# Fitting a nanobody to a mixed polar and nonpolar site on Glycoside protein

This site on Glycoside protein mixes nonpolar and aromatic side chains with acidic groups and exposed backbone, spread over helices and their adjoining loops. A binder has to cover the greasy parts while giving the polar groups it buries a replacement for the water they lose.

Target sequence: MRFPQSVPAWEALLLAAGVRASTAALWAPIFFTTILATSFSKGPGELPDFLSTTLHECGKLERLKESGMYSAARIREIGNSQPVGSRWRSLVPRADALAYNEGAFFEAVYGGRLGNDQPGDGALYPGRGLIMLTGKANYRWQGDRSGQDLVGIPDLAAQPHFALEFALDYWEGRVPDAIIGDAKAIRKIINGGTIGLEDVVSIKAKITRALA

Starting nanobody: DVQLVESGGGLVQPGGSLRLSCAASGFTFSLYIMGWFRQAPGKEREFIGAIYPLTGFTYYAISERGRFTISRDNSKNTLYLQMNSLRPEDTAVYYCAAIERGYRNQPNPKDYDYWGQGTLVTVSS

Here is the predicted structure of the unmutated complex.
């Protein structure tokens, strides 16, 4: 396997994986700066699994922040498909007030969860970055690990350098050595199931060919 | 031989400004994350901020945001710290430091590969 060791090599790899040209050009120096062959504790052979998983999770680098911009009709549709007592179902009576009101929507969804224990916290700590870091407790945990004030400056979690650094930190902490190469087992760890497995396998095949 | 040499320190009055330089040699400066730290007497070394190679993204400790500006000139292998609105509590030895590329904890001094000897800044009337 030929590990990318230049900005042009990273750009070519991202393009081969299906990243849009302008996005690949922007991200190539960030990947080059952040990821070495030695960044993977179990060896550079982790790269195809890491990159395919990460690109799937962030829409091939097009999505660094969760959207809370739902129509009232969409909120009702999703909420009415959920059991009585579920958080989404509880939004239905407020659908008109929450529609296209991202802060209010995030507060309704995330308030009181994931360490969001103060009014307004749900709106401050929605999903950000390549792995969608969500919730005040998780922002604090990641911030403490990396010496970044993510609770005080939550938008840092969506800054491309930090988004990639935190994705690598998450990967190294969550994905056991024994399952590297097994895309299905990795999806179960990341997602709790196999949603998106076909896309991850497709991206991984493209990456593997480009690194050959 | 890797060398980082800070300069530009000295005595300055409160409210004044000072520009520190860090001359680098012995490594490919344009590929390193460069950071500034300071150490006041009797205190631990404190992170000021860092600047990424290639993209130029800068990150500052929250307490220094707005008063200090980090920049770099890759053609001169030189890192800069512009300090404005200086206060007596800014009195410290200022250090530049370098991380070879790859993810490391930028605020954590133990993650830096190379260090300068420091330059003293004294803010006093």
């Amino acid at each position: 396997m030929r590990f990318p060791q230049s900005v042009p090599a990273w750009e070519a790899l991202l393009l081969a994986a299906g990243v849009r040209a302008s996005t690949a050009a922007l991200w190539a120096p960030i990947f080059f700066t952040t990821i070495l062959a030695t960044s993977f504790s179990k060896g550079p052979g982790e790269l195809p699994d890491f990159l395919s998983t990460t690109l799937h999770e962030c829409g091939k680098l097009e999505r660094l922040k969760e959207s809370g911009m739902y129509s009232a009709a969409r909120i009702r549709e999703i909420g009415n498909s959920q059991p009585v007592g579920s958080r989404w179902r509880s939004l239905v009576p407020r659908a008109d007030a929450l529609a296209y009101n991202e802060g209010a929507f995030f507060e309704a969804v995330y308030g009181g969860r994931l360490g969001n224990d103060q009014p307004g916290d749900g709106a401050l700590y929605p999903g950000r970055g390549l792995i969608m870091l969500t919730g005040k407790a998780n922002y604090r945990w990641q911030g403490d690990r990396s010496g970044q004030d993510l609770v005080g400056i939550p938008d840092l979690a969506a800054q491309p350098h930090f988004a990639l650094e935190f994705a690598l930190d998450y990967w190294e902490g969550r994905v056991p050595d024994a399952i590297i190469g097994d895309a299905k087992a990795i999806r179960k760890i990341i997602n709790g199931g196999t949603i998106g497995l076909e896309d991850v396998v497709s991206i991984k095949a493209k990456i593997t060919r480009a690194l050959a | 031989d890797v060398q980082l040499v800070e300069s530009g320190g000295g005595l300055v009055q409160p409210g004044g400004s000072l520009r520190l330089s860090c001359a680098a040699s012995g490594f490919t400066f344009s590929l390193y994350i460069m950071g500034w730290f300071r150490q006041a007497p009797g205190k631990e070394r404190e992170f000021i901020g860092a600047i990424y190679p290639l993209t130029g993204f800068t990150y500052y400790a929250i307490s220094e945001r707005g008063r200090f500006t980090i920049s770099r000139d890759n053609s001169k292998n030189t890192l800069y710290l512009q300090m404005n609105s200086l206060r007596p509590e800014d009195t410290a030895v200022y250090y530049c430091a370098a991380i070879e590329r790859g993810y490391r904890n930028q605020p954590n001094p133990k993650d830096y590969d190379y260090w300068g000897q420091g330059t003293l800044v004294t803010v006093s009337s």

Residues are numbered sequentially along each chain, not by an antibody scheme. All structures and binding changes here are computed, not measured in the lab.

In the starting model, the binder's CDR2 lies against target P29, F32, T33, H161 and F162, while CDR3 hydrogen-bonds to the target backbone from F32 to T34. Each trial modifies the template, meaning the best design so far. Substitutions are always in the binder.

## 1. G102->W

The G102->W variant shows greatly reduced predicted binding. In the template, this CDR3 glycine makes a backbone-to-backbone hydrogen bond with target T33. With tryptophan, the binder has no reliable placement, plausibly because the close backbone approach needs glycine's small size or flexibility. Glycine stays.

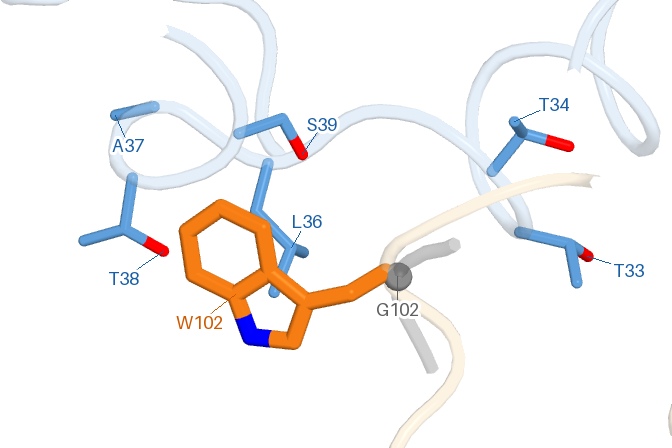
G102->W overlaid on the template's pose near target T33, T34 and L36, with the old side chain gray, the new one orange and target residues blue. Only one of the repeated predictions is pictured each time, with dashes for its possible hydrogen bonds; only those that persist from model to model count as bonds in the text.

## 2. N108->R

N108->R appears to have little effect on predicted binding. Neither side chain touches the target steadily from this CDR3 position. Elsewhere, binder Y103 gains contact with target L168 and D169, while binder N105 lets go of target R145 and S146. Such shifts may offset each other, and the template is unchanged.

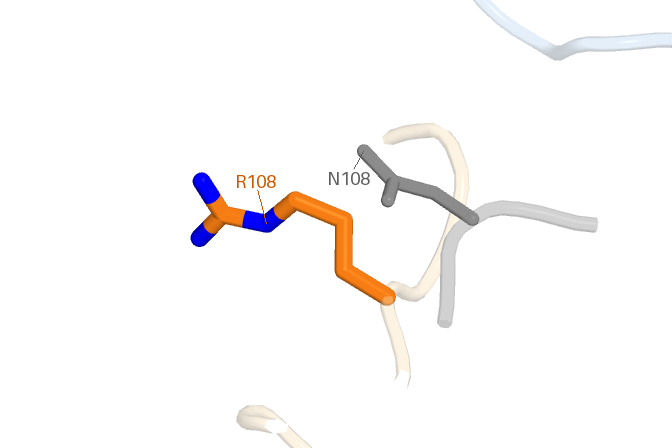
N108->R, with no target residue near enough to draw.

## 3. Y52->F and N108->R

In the model, Y52->F with N108->R appears to compromise binding. Binder Y52, in CDR2, rests against target H161 and hydrogen-bonds to target E165. Phenylalanine keeps the ring contact but lacks the hydroxyl for that bond. Since N108->R alone is about neutral, the missing hydroxyl is the likelier cause. Neither substitution is kept.

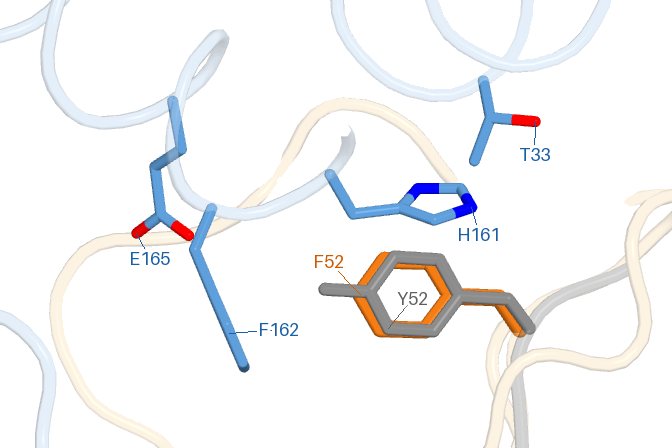
Y52->F beside target H161, F162 and E165.

## 4. L54->P

If L54->P is made, binding is predicted to be much poorer. This CDR2 leucine covers target P29 and F32, a natural nonpolar match, and the variant finds no dependable pose. Proline probably both shortens the reach to that patch and strains the loop backbone. Leucine stays.

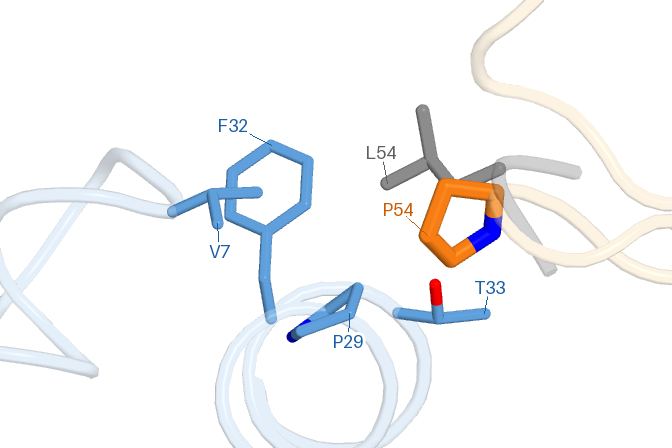
L54->P overlaid on the template's pose near target P29, F32 and T33.

## 5. Y59->D

The Y59->D variant is one to drop, with far worse predicted binding. The CDR2 tyrosine lies against target Q148 and F162 and hydrogen-bonds to Q148. With aspartate, the modelled complex becomes uncertain. A short, charged side chain is presumably a poor replacement for a ring beside a phenylalanine.

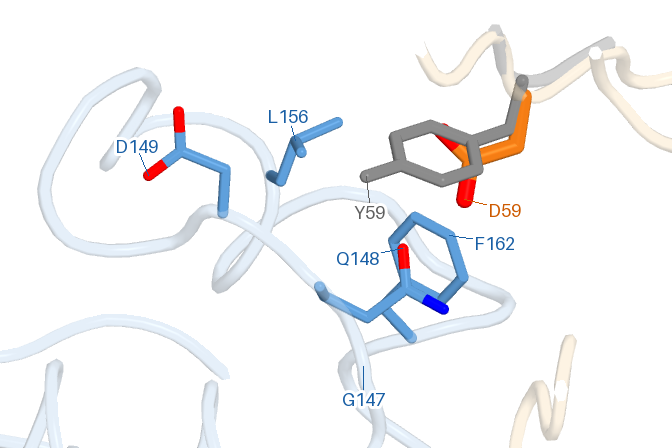
Y59->D overlaid on the template's pose near target Q148, D149 and F162.

## 6. F57->W and P107->A

Against the template, F57->W with P107->A likely wins on predicted binding. In CDR2, tryptophan keeps the phenylalanine's contacts with target Q159, H161 and F162 and also reaches L156. In CDR3, alanine sits against target G147 just as proline does. The wider aromatic contact is a tempting explanation, but this trial cannot separate the substitutions. Both enter the template.

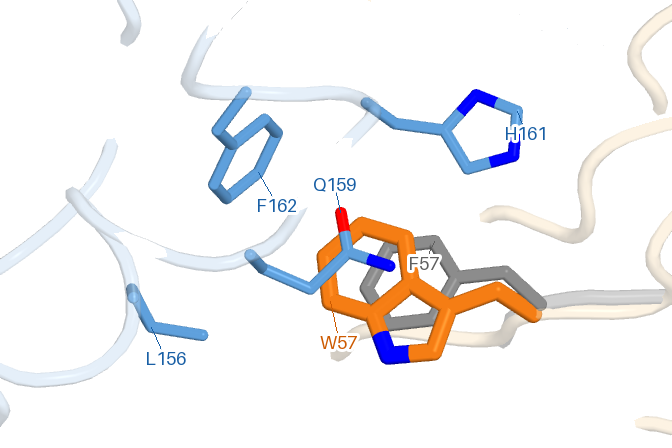
F57->W beside target L156, Q159, H161 and F162.

## 7. A107->R

The A107->R variant shows essentially unchanged predicted binding. Arginine still touches target G147, adds a hydrogen bond to its backbone and reaches target Q148. Meanwhile binder N105 loses its bond to the backbone of target R145, which may cancel the gain. Alanine stays.

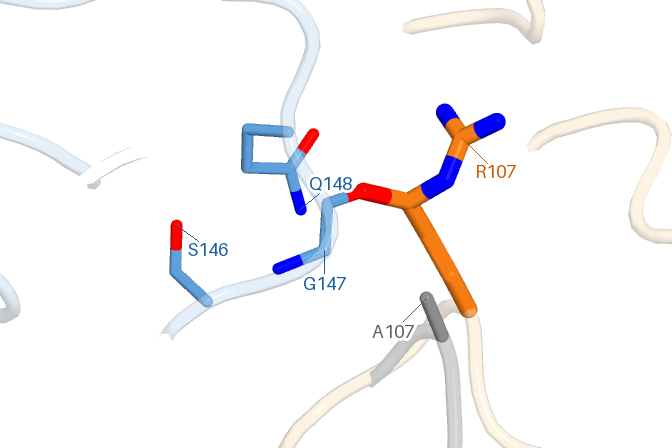
A107->R beside target S146, G147 and Q148.

## 8. Y59->F and G102->L

Y59->F with G102->L appears to impair predicted binding severely. In this template, binder Y59 leans on target Q148 and F162, and binder G102 bonds to the backbone of target T33. The variant cannot be placed with confidence. Leucine is the stronger suspect, given G102->W and the ring that phenylalanine preserves, but neither substitution is isolated. Both are discarded.

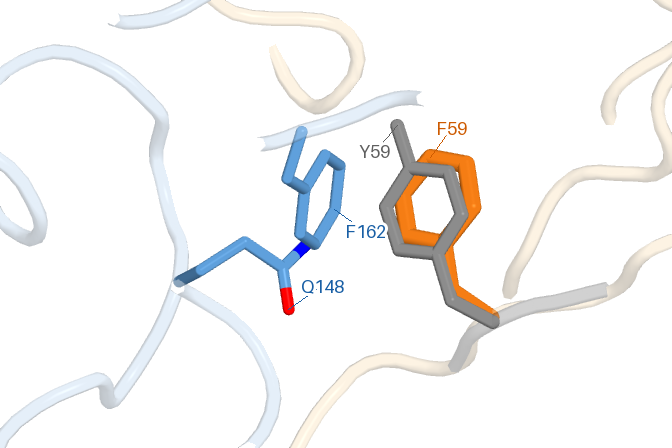
Y59->F overlaid on the template's pose near target Q148 and F162.

## 9. Y52->T

By the computation, Y52->T appears to compromise binding heavily. The tyrosine contacts target H161 and E165 and hydrogen-bonds to the latter, whereas the threonine variant has no trustworthy pose. Threonine also carries a hydroxyl, but is probably too short to deliver it and has no ring to lay against the histidine. Tyrosine stays.

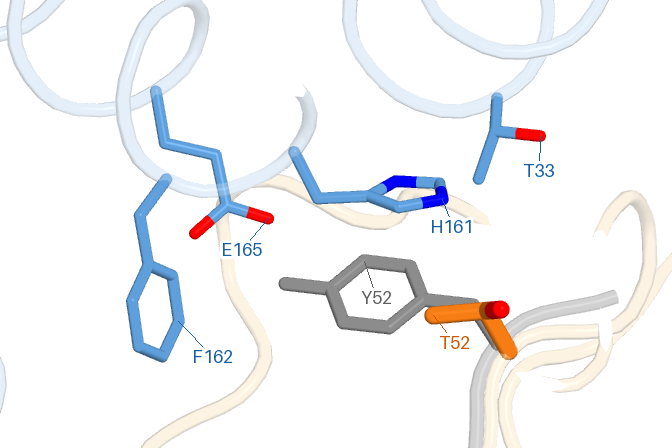
Y52->T overlaid on the template's pose near target H161, F162 and E165.

## 10. Y52->T and T55->Y

If Y52->T and T55->Y are made together, binding is expected to be far poorer. Binder T55, also in CDR2, touches target I30 and hydrogen-bonds to target H161, which binder Y52 contacts too. No reliable pose emerges, so a nearby tyrosine does not seem to replace the one removed. Y52->T is very damaging alone, leaving the effect of T55->Y unknown. Neither is kept.

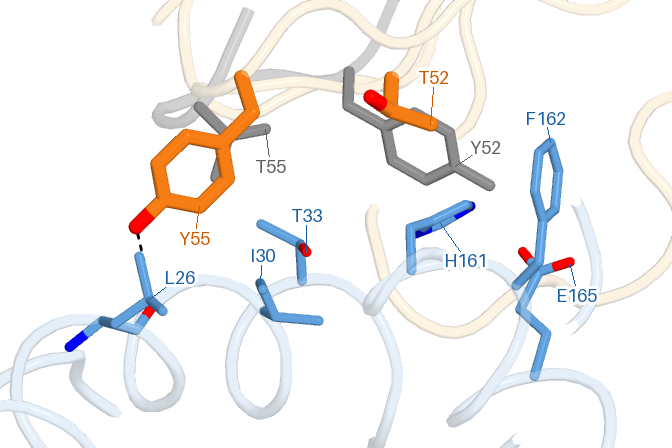
T55->Y and Y52->T near target I30, H161 and E165.

## 11. W57->F

The W57->F variant is a keeper, predicted to bind better. Phenylalanine gives up target L156 but holds Q159, H161 and F162. Binder Y59 now touches target L156 and bonds to the backbone of target D149, and binder Y52 gains target F162. The smaller ring may let its neighbours settle closer.

The new template differs from the start only by P107->A, so that substitution is favorable on its own. Its unchanged contact with target G147 does not explain why, though removing proline may relax CDR3.

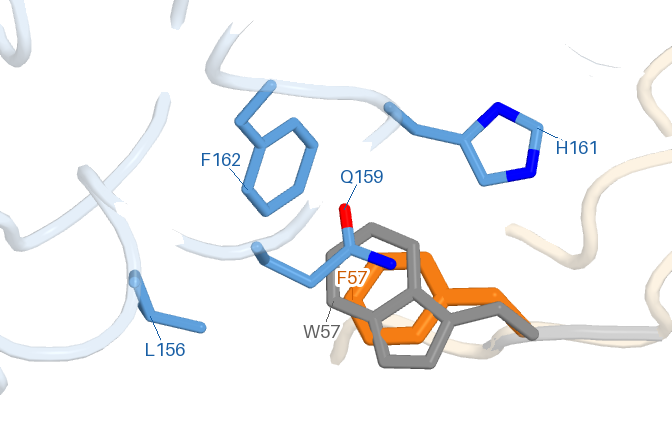
W57->F beside target L156, Q159, H161 and F162.

## 12. G102->Q

Against the template, G102->Q likely loses on predicted binding, by a wide margin. Glutamine keeps the backbone bond to target T33 and even adds contact with target L36, so the contacts do not account for the loss. Together with the tryptophan and leucine variants, it suggests that a side chain here crowds or strains the loop. Glycine stays.

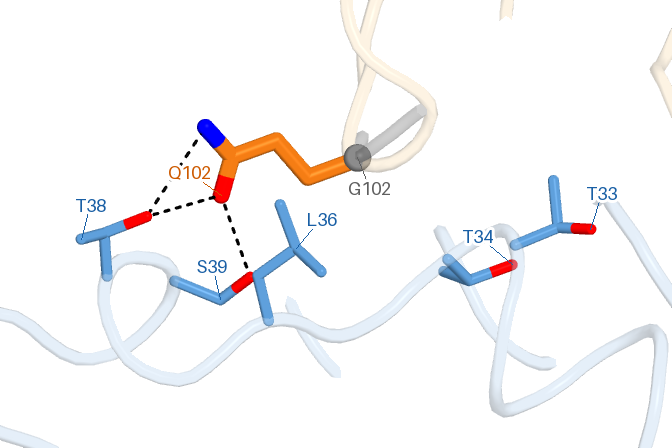
G102->Q beside target T33, T34 and L36.

## 13. Y52->S

The Y52->S variant shows sharply reduced predicted binding. Tyrosine now spans target H161 and F162 while bonding to E165, and with serine the binder's placement is uncertain. As with threonine, a hydroxyl seems of little use without the ring's reach and surface. The template is unchanged.

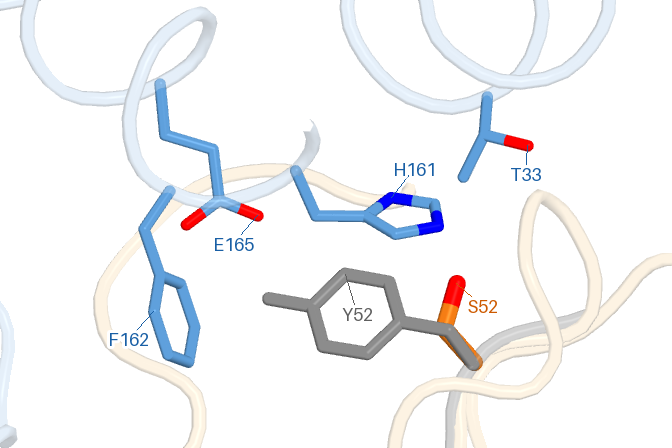
Y52->S overlaid on the template's pose near target H161, F162 and E165.

## 14. D111->Y

D111->Y appears to improve predicted binding. Neither residue makes lasting contact with the target from this CDR3 position, and binder Q106 loses a hydrogen bond to target Q148, so the contacts leave the gain unexplained. Tyrosine might support the loop's shape, or removing a negative charge might suit a site with several acidic residues. Y111 joins the template.

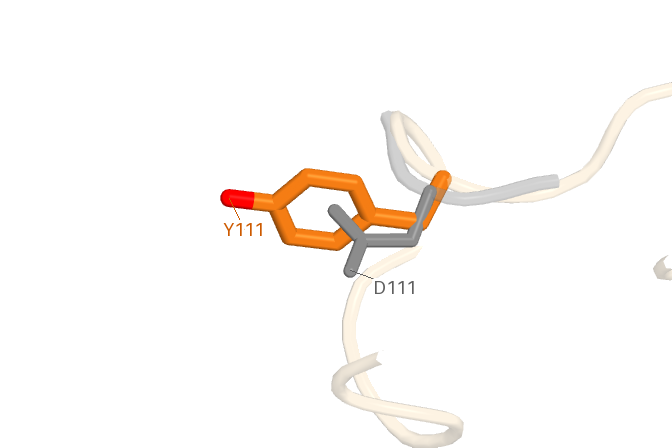
D111->Y, with no target residue near enough to draw.

## 15. Y52->F

As modelled, Y52->F appears to compromise binding. The ring still meets target H161 and F162, but the bond to target E165 is gone, and binder Y103 loses its backbone bond to target T34. The loss is milder than with serine or threonine, suggesting that ring and hydroxyl each contribute. Tyrosine stays.

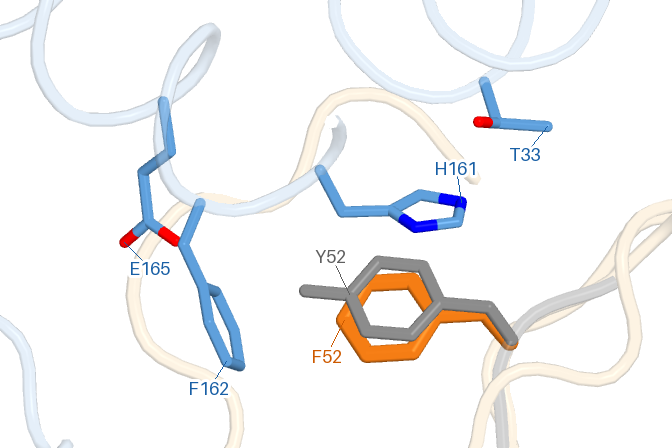
Y52->F beside target T33, H161, F162 and E165.

## 16. Y52->F and N108->R

If Y52->F and N108->R are made on the current template, predicted binding is likely to be poorer. This time arginine hydrogen-bonds to the backbone of target D144, while phenylalanine keeps its ring contacts and again lacks the bond to target E165. The new bond apparently cannot make up for the old one. Neither substitution is kept.

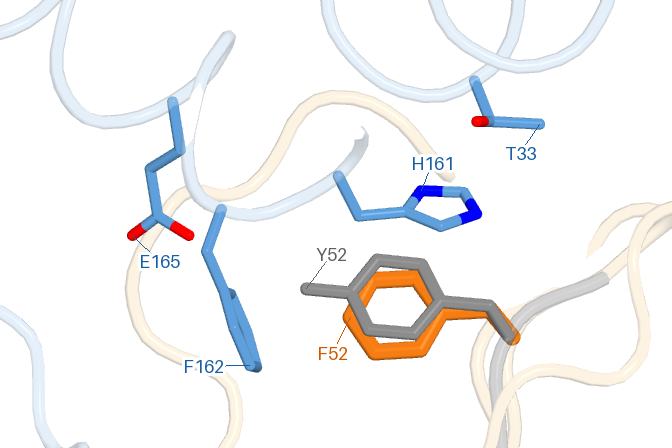
Y52->F near target H161, F162 and E165.

## 17. Y52->D

The Y52->D variant is dropped, as its computed binding is far worse. Aspartate touches and hydrogen-bonds to target T33, abandoning H161, F162 and E165. Binder Y59 also loses its hold on target Q148, D149 and L156. Beyond the missing ring, repulsion from target E165 may add to the damage.

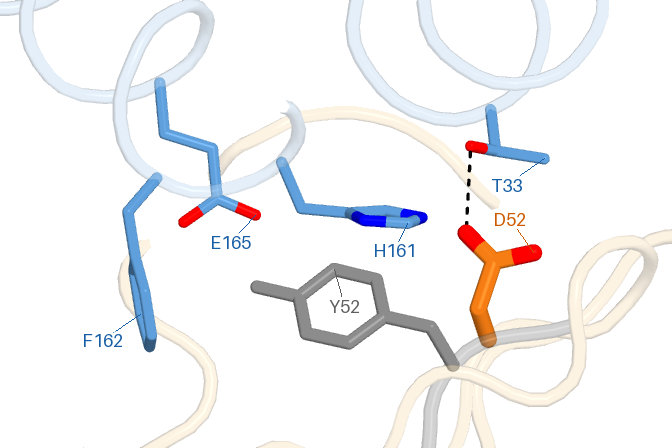
Y52->D beside target T33, H161, F162 and E165.

## 18. Q106->S

Against the template, Q106->S likely loses on predicted binding. This CDR3 glutamine only grazes target S146, Q148 and E165, and serine makes no consistent contact. Binder Y103 also loses its contact with target S146 and its bond to target D169, so glutamine may help to position that tyrosine. Glutamine stays.

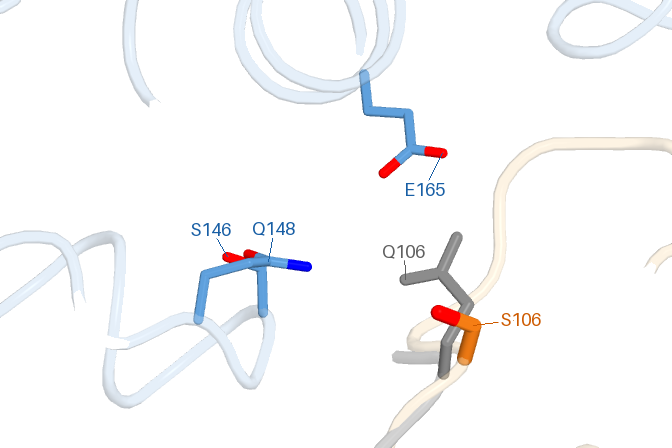
Q106->S near target S146, Q148 and E165.

## The resulting design

The best design is the template from trial 14, carrying P107->A and D111->Y. It is predicted to bind far better than the start, and its interface is modelled with confidence.

Final sequence: DVQLVESGGGLVQPGGSLRLSCAASGFTFSLYIMGWFRQAPGKEREFIGAIYPLTGFTYYAISERGRFTISRDNSKNTLYLQMNSLRPEDTAVYYCAAIERGYRNQANPKYYDYWGQGTLVTVSS

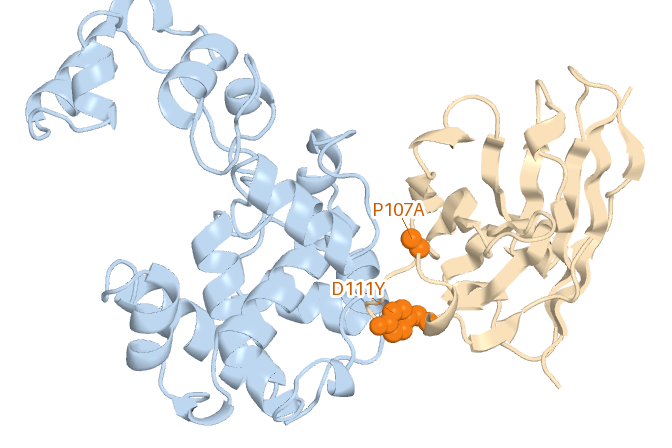
The whole final complex, with the target pale blue, the binder pale orange and the changed binder side chains A107 and Y111 as orange spheres.

## What this target wants from a binder

The predictions favor an aromatic CDR2 face, with binder Y52, F57 and Y59 gathered around target F162. Position 52 wants tyrosine, whose ring covers target H161 and F162 while its hydroxyl reaches E165. Position 57 does better with phenylalanine than tryptophan. Alongside them, binder L54 supplies nonpolar cover for target P29 and F32, and binder T55 bonds to target H161.

In CDR3, the favored arrangement has binder R101, G102 and Y103 hydrogen-bonded to the target backbone from F32 to T34, with glycine at the centre. Glutamine is preferred to serine at binder position 106, alanine to proline at 107, and tyrosine to aspartate at 111, probably through indirect effects.

The predictions argue against bulk at binder position 102, short side chains at 52, proline at 54 and aspartate at 59. Arginine at 107 or 108 is tolerated but brings no predicted gain, so an added hydrogen bond is not enough reason to keep a substitution.